Q: The target is a NIPSNAP domain-containing protein from Chloroflexota.

Target sequence: MNKIAHLRVYSIKKGMETDWIKLFNKKLIPEMKKAGIIVETAWMDKENSKFIWIRSYGSTEKDIEEKEKLFYESKWWKENVNYVRGHLGENREITVIYST

Starting minibinder: MSKKERLAKKFKKAYKIYKKFFLEMKAQGKFISASQMDAQFPPHLDEVANAFQEEATKGDLNKMTEEEFDKLMMKVYKKLLAQQ

Modelled complex:
């Protein structure tokens, strides 16, 4: 079954890489899962403070739309968004990708 | 610089960035995800990005006209002013 996902490449603030990984694994992955968003893989390029990860949504663009809405309207996101964003650097690159 | 002036400057920068992305995607007939739109914006302008995200999730960016997008951005600015 084909999946639709995002390839996401984040700059992480220098010196916050370990804290970001803890936040990501402990809070972000479970909270995204509640919205039906699955983290397929996540990697840290520590030399360049780049976090490379894939999150999938289902099979169509409508799945992205619906599940992003659920996640971003969640109580956890609203209460924690500033804390999460505080770990990020200047750039985020997001590409729609499909499984083969 | 006053609080209001700093906010207006941040908002103008954000508005330009978000609108450019919105129009480029619409012109290409491409799907706009909320997080792709949010990612156009540096995180250090967080209060504008937060307010935008709250208002944008109430609608459908992919069905908005340019006029509706501009109205959305005005709602975002009003929300930011109320938070001062």
């Amino acid at each position: 079954m084909n999946k639709i996902a995002h390839l996401r490449v984040y700059s992480i603030k220098k010196g916050m890489e370990t804290d970001w990984i803890k936040l990501f694994n402990k809070k972000l992955i479970p909270e995204m899962k509640k919205a039906g968003i699955i983290v397929e893989t996540a990697w840290m390029d520590k030399e360049n403070s780049k976090f490379i990860w894939i999150r999938s949504y289902g099979s169509t663009e409508k799945d992205i739309e619906e599940k992003e809405k659920l996640f971003y309207e969640s109580k956890w996101w609203k209460e924690n968004v500033n804390y999460v964003r505080g770990h990020l650097g200047e750039n985020r690159e997001i590409t729609v990708i499909y499984s083969t | 610089m006053s609080k209001k002036e700093r906010l207006a400057k941040k908002f103008k920068k954000a508005y330009k960035i978000y609108k450019k992305f919105f129009l480029e995607m619409k012109a290409q007939g491409k799907f706009i995800s909320a997080s792709q739109m949010d990612a156009q914006f540096p995180p250090h302008l967080d209060e504008v990005a937060n307010a935008f995200q709250e208002e944008a999730t109430k609608g459908d960016l992919n069905k908005m006209t340019e006029e509706e997008f501009d109205k959305l951005m005005m709602k975002v600015y009003k929300k930011l002013l109320a938070q001062q």

A: All structures and outcomes here are computed predictions, untested by experiment.

Q: Is binding to the target preserved in the S33Y+S35V variant?

A: No, it's predicted to be greatly reduced. The binder's loop residue Ser33 hydrogen-bonds to target Glu68, while its Ser35, in helix 2, bonds to target Arg8 and Glu68 and rests against Tyr72. The variant has no reliable placement on the target. Losing these small hydroxyl side chains may be why, though neither mutation is tested alone.

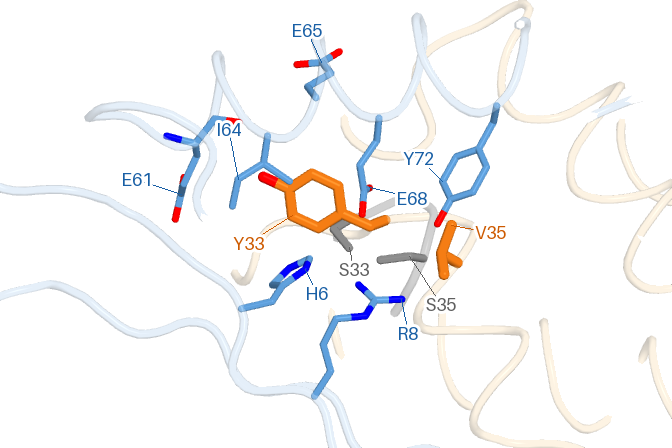
S33Y+S35V laid onto the starting pose near target Arg8, Glu68 and Tyr72, with old side chains gray, new ones orange and target residues blue. The close-ups each come from a single predicted structure, whose polar contacts are dashed; the text counts only contacts that most of the models share.

Q: Is F31E+S35D an upgrade?

A: No, a large predicted downgrade, with no dependable binding pose. The binder's loop residue Phe31 originally lies against target Glu61, Ile64 and Glu65, and its Ser35 bonds to target Glu68. Both mutations would put negative charge beside glutamates, so repulsion is a plausible cause.

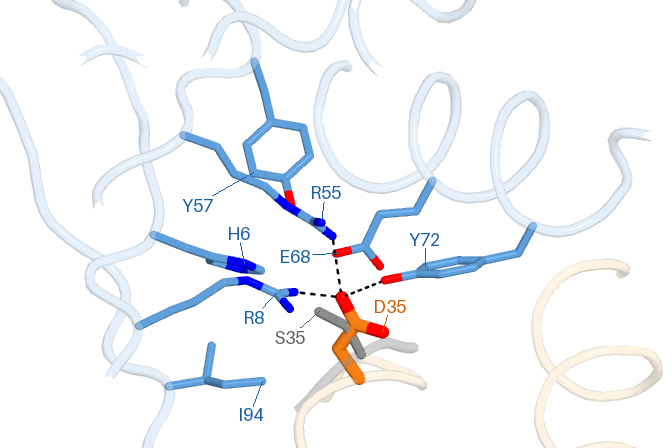
S35D with target Arg8, Glu68 and Tyr72.

Q: What's the effect of Q36Y on binding to the target?

A: Negative, and heavily so in the prediction. Gln36, in the binder's helix 2, touches target Ile94 and hydrogen-bonds to its backbone. With tyrosine there, the binder cannot be placed with confidence, which suggests that a bulky ring fits this spot poorly.

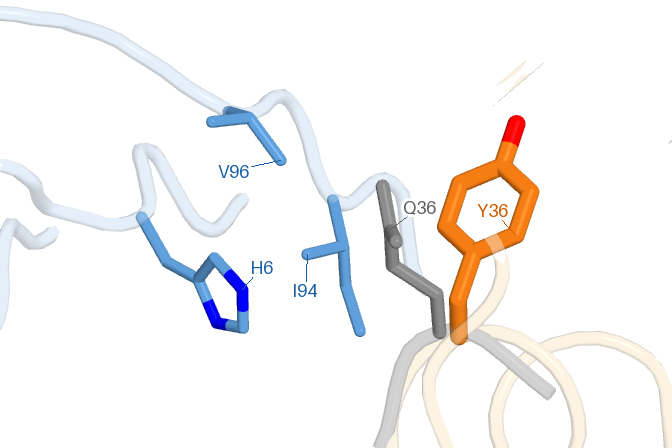
Q36Y with target His6, Ile94 and Val96.

Q: After N50V+T57M, how well does this binder bind?

A: Probably about as well as before, by prediction. In the binder's helix 3, Val50 trades asparagine's hydrogen bonds to target Asn82 and Arg85 for contact with Val81. Binder Met57 keeps a backbone bond to target Lys69 and adds packing against Lys69 and Glu73, while binder Phe41 loses its backbone bond to target Arg92. The new packing may offset the lost bonds. The starting design remains the current lead.

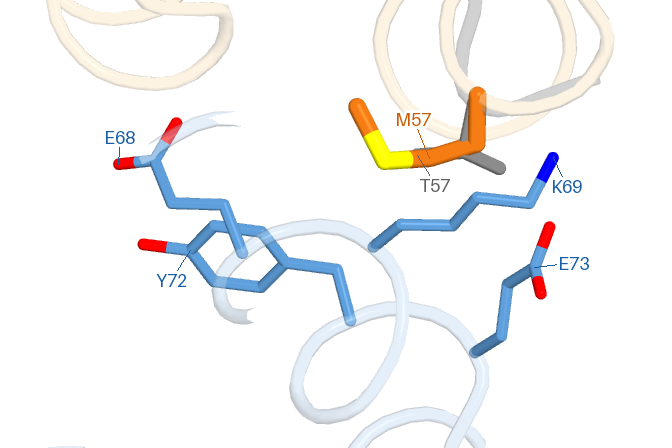
T57M with target Lys69, Tyr72 and Glu73.

Q: Weaker or stronger: the binder with N50E+Q53A?

A: Weaker, as modelled. Binder Glu50 touches target Val81 and gives up the bonds to Asn82 and Arg85. Binder Gln53 lies against target Tyr72 and Trp77 and bonds to Trp77 and Arg85, whereas alanine makes no lasting contact. Since the previous variant tolerates losing the same bonds at position 50, the emptied position 53 may be the cause, though the new charge could matter too.

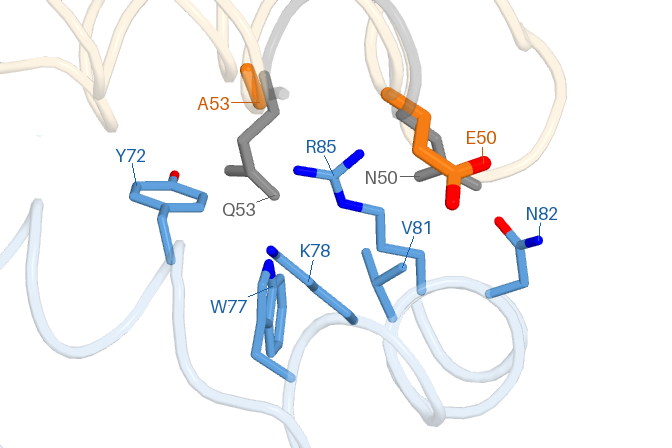
N50E+Q53A with target Tyr72, Trp77, Val81, Asn82 and Arg85.

Q: Is the D46L+D60I variant a stronger binder?

A: No, it's predicted to be weaker. In the binder's helix 3, Leu46 reaches target Arg85, where aspartate has no stable contact. Binder Ile60 removes a negative charge near target Glu65, which gains a bond from binder Asn62. However, the binder's Phe41 loses its backbone bond to target Arg92 and its Pro43 leaves target Leu88, and those loop losses may outweigh the gains.

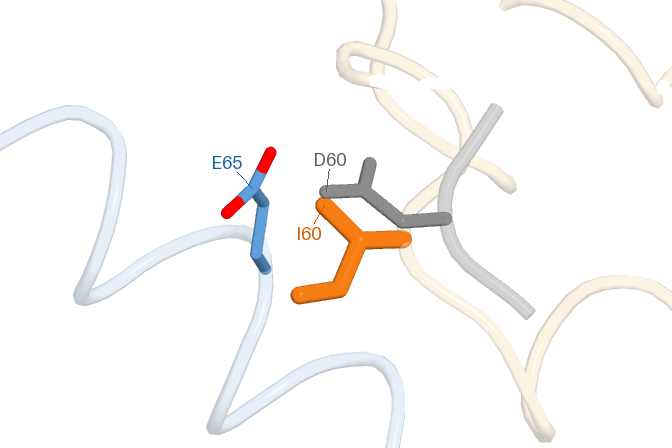
D60I with target Glu65.

Q: Is binding preserved in the P42A+A49L variant?

A: No, predicted binding is reduced. Binder position 42 only grazes target Glu90 as either proline or alanine, and binder Leu49 turns a marginal contact with target Arg85 into packing. Meanwhile, the binder's Asp38 and Phe41 lose their backbone bonds to target Arg92, and its Pro43 slips off target Leu88. Either a looser loop or the added bulk could be responsible.

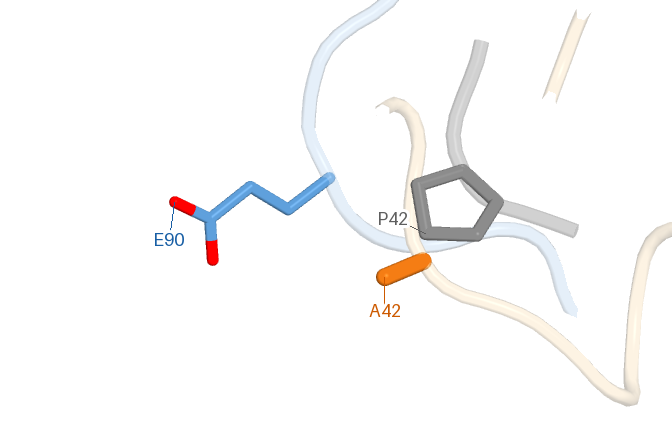
P42A with target Glu90.

Q: Is S33Y+A39E an upgrade?

A: No, a steep downgrade in the prediction. Binder Ser33 bonds to target Glu68, and binder Ala39, in helix 2, nestles against target Arg92 and Ile94. Both replacements are much larger and may crowd the interface, but the variant's pose is too uncertain to read new contacts from.

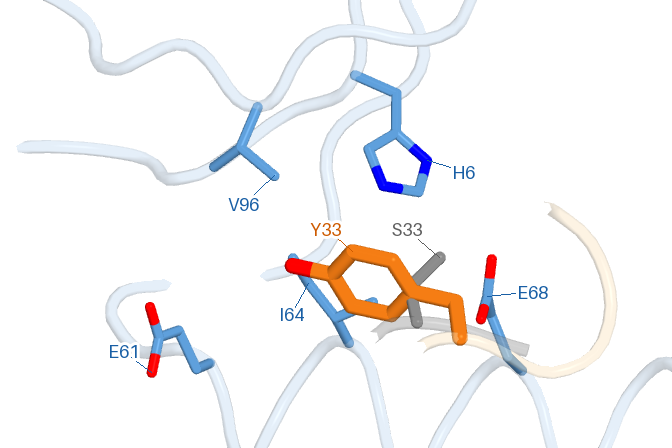
S33Y laid onto the starting pose near target His6, Ile64 and Glu68.

Q: What does S35N+A39V do to binding?

A: The expected effect is negative, and again no trustworthy pose emerges. Asparagine is polar but may be too long to reproduce binder Ser35's bonds to target Arg8 and Glu68. Valine adds branching where binder Ala39 meets target Arg92 and Ile94. The two effects cannot be separated.

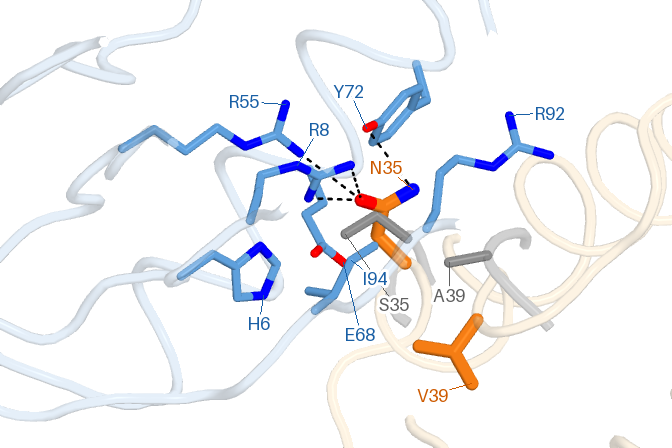
S35N+A39V with target Arg8, Glu68, Arg92 and Ile94.

Q: After F11Y+D46G, how well does this binder bind?

A: Probably better than before, according to the prediction. Binder position 11, in helix 1, has no persistent target contact with either ring. Binder Gly46 merely brushes target Arg85, replacing an aspartate with no steady partner, and binder Thr57 gains contact with target Glu73. These contacts don't really explain the improvement. The variant becomes the current lead, and both mutations carry forward.

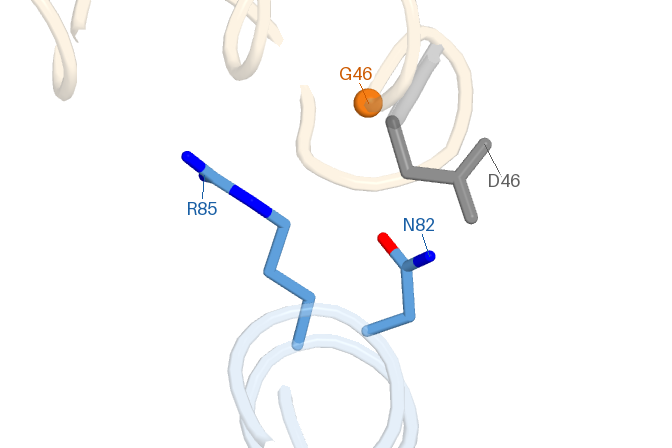
D46G with target Asn82 and Arg85.

Q: Weaker or stronger: the current lead with F31Y+D60Q?

A: Weaker, by prediction. Binder Tyr31 adds a hydrogen bond to the backbone of target Glu61 and still touches Glu61 and Ile64, but no longer Glu65. Binder Gln60 replaces a like-charge pairing with a bond and packing to that same Glu65, and binder Thr57 shifts its packing from target Glu73 to Lys69. The new bonds look favorable, so the contacts leave the decline unexplained.

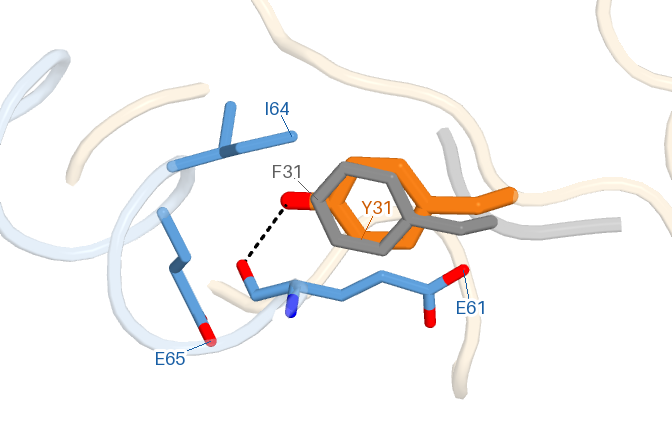
F31Y with target Glu61, Ile64 and Glu65.

Q: Is the A34L variant a stronger binder?

A: Yes, it's modelled as stronger. In the binder's helix 2, Leu34 keeps alanine's backbone bond to target Glu68 and also reaches Tyr72. Covering that aromatic ring with a nonpolar side chain probably accounts for the gain, even though binder Ser33 loses its bond to target Glu68. A34L joins the current lead.

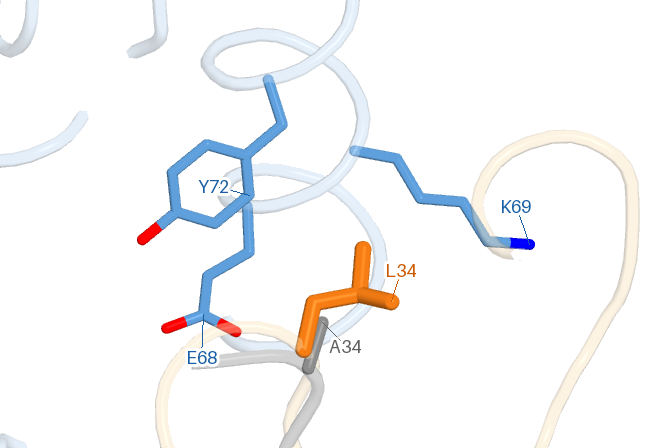
A34L with target Glu68, Lys69 and Tyr72.

Q: Is binding preserved in the Q36Y+A39R variant?

A: No, it's predicted to fall sharply. Binder Tyr36 hardly reaches target Ile94, which glutamine packs against. Binder Arg39 keeps alanine's contacts with target Arg92 and Ile94 and adds a backbone-to-backbone bond to Arg92, while binder Thr57 gains a bond to target Glu73. Q36Y is harmful alone in the starting design, so it is a likely contributor, and a positive charge beside target Arg92 may add to the cost.

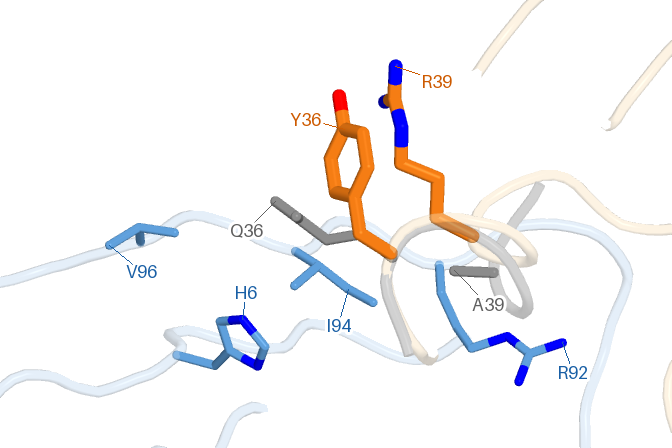
Q36Y+A39R with target His6, Arg92, Ile94 and Val96.

Q: Is S33T+A39E an upgrade?

A: No, a major computed downgrade. Binder Ser33 makes only glancing contacts in the current lead, whereas threonine bonds to target His6 and packs against His6 and Ile64. Binder Glu39 still lies against target Arg92 and Ile94, so the contacts offer no clear cause. Every variant that enlarges binder Ala39 fares worse, hinting at limited room, but each carries a second mutation.

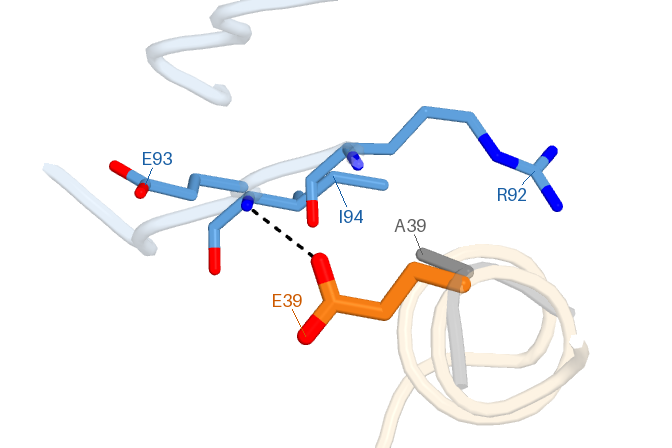
A39E with target Arg92, Glu93 and Ile94.

Q: What's the effect of F41L+Q53I on binding?

A: Positive, by a wide predicted margin. Binder Ile53 stays against target Tyr72 but gives up glutamine's bond to Trp77, and binder loop position 41 only skims target Arg92 before and after. The binder's Ser33 regains its bond to target Glu68, and its Thr57 leaves target Glu73. A nonpolar neighbor may suit target Tyr72 better, provided it has more reach than alanine, but neither mutation can be credited alone. Both enter the current lead.

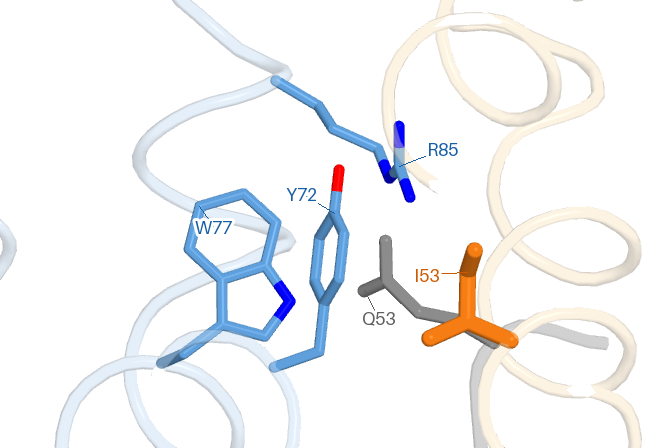
Q53I with target Tyr72, Trp77 and Arg85.

Q: After Q36E, how well does this binder bind?

A: It's expected to bind about as well as before. Binder Glu36 rests against target Ile94 just as glutamine does, though binder Ser33 loses its bond to target Glu68. Set beside the tyrosine result, this suggests that shape matters more than charge here. The current lead keeps glutamine.

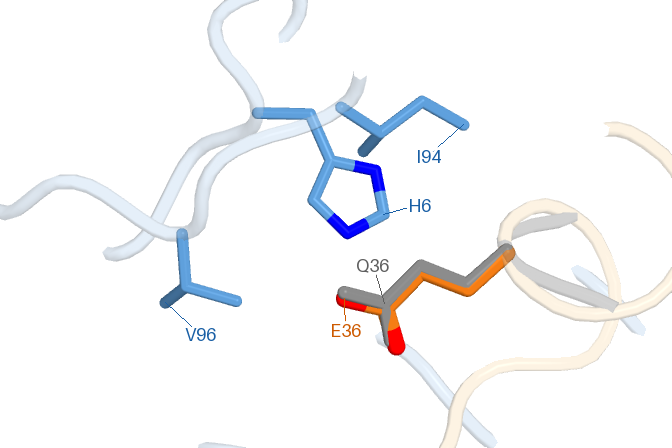
Q36E with target His6, Ile94 and Val96.

Q: Weaker or stronger: the binder with D38N?

A: Weaker, in the prediction. Asp38, in the binder's helix 2, forms salt bridges with target Arg85 and Arg92. Asparagine manages a hydrogen bond to Arg85 and keeps the backbone bond to Arg92, and binder Pro43 gains contact with target Arg85, but the salt bridges are gone. The two side chains are similar in size, so the missing charge is the likely cause. Aspartate stays.

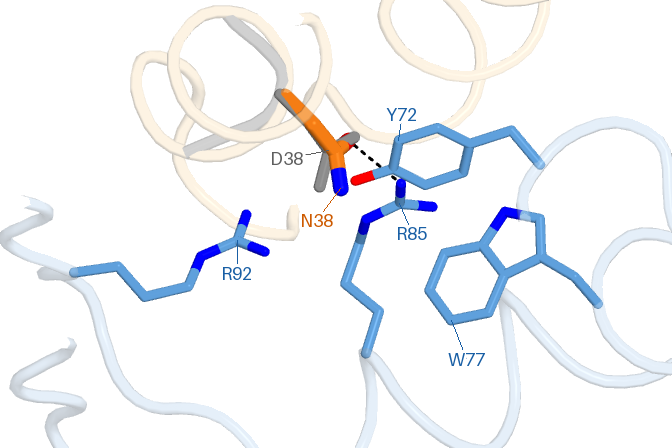
D38N with target Arg85 and Arg92.

Q: Which design comes out best overall?

A: The one carrying F11Y+A34L+F41L+D46G+Q53I. It is predicted to bind far better than the starting design, and its interface is modelled with confidence.

Final sequence: MSKKERLAKKYKKAYKIYKKFFLEMKAQGKFISLSQMDAQLPPHLGEVANAFIEEATKGDLNKMTEEEFDKLMMKVYKKLLAQQ

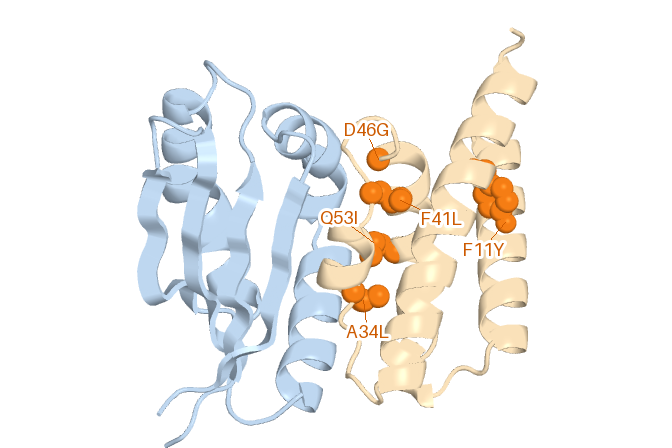
The whole final complex, with the target pale blue, the binder pale orange and side chains that differ from the start as orange spheres.

Q: What does this target want from a binder?

A: The predictions favor an interface built around the binder's helix 2. They favor a negative charge at binder position 38 to pair with target Arg85 and Arg92, and a medium-sized nonpolar side chain at binder position 34 against target Tyr72. Binder Ile53 meets the same ring, though its benefit is seen only together with F41L. At binder position 36, either glutamine or glutamate suits target Ile94.

Small residues appear to suit the close approaches: binder Ser33 and Ser35 bond to target Glu68, the latter also to target Arg8, and binder Ala39 fits against target Arg92 and Ile94. That evidence comes from paired mutations. Around this core, the best design keeps its Phe31 on target Glu61, Ile64 and Glu65, its Pro43 on the target loop from Leu88 to Glu90, its Asn50 bonded to target Asn82 and Arg85, and its Thr57 on target Lys69.

On the binder, the predictions argue against replacing the small residues at 33, 35 and 39, putting tyrosine at 36 or neutralizing 38, and possibly against trimming 53 to alanine. They also caution against judging a design by added hydrogen bonds, since several variants gain them and are still predicted to bind less well.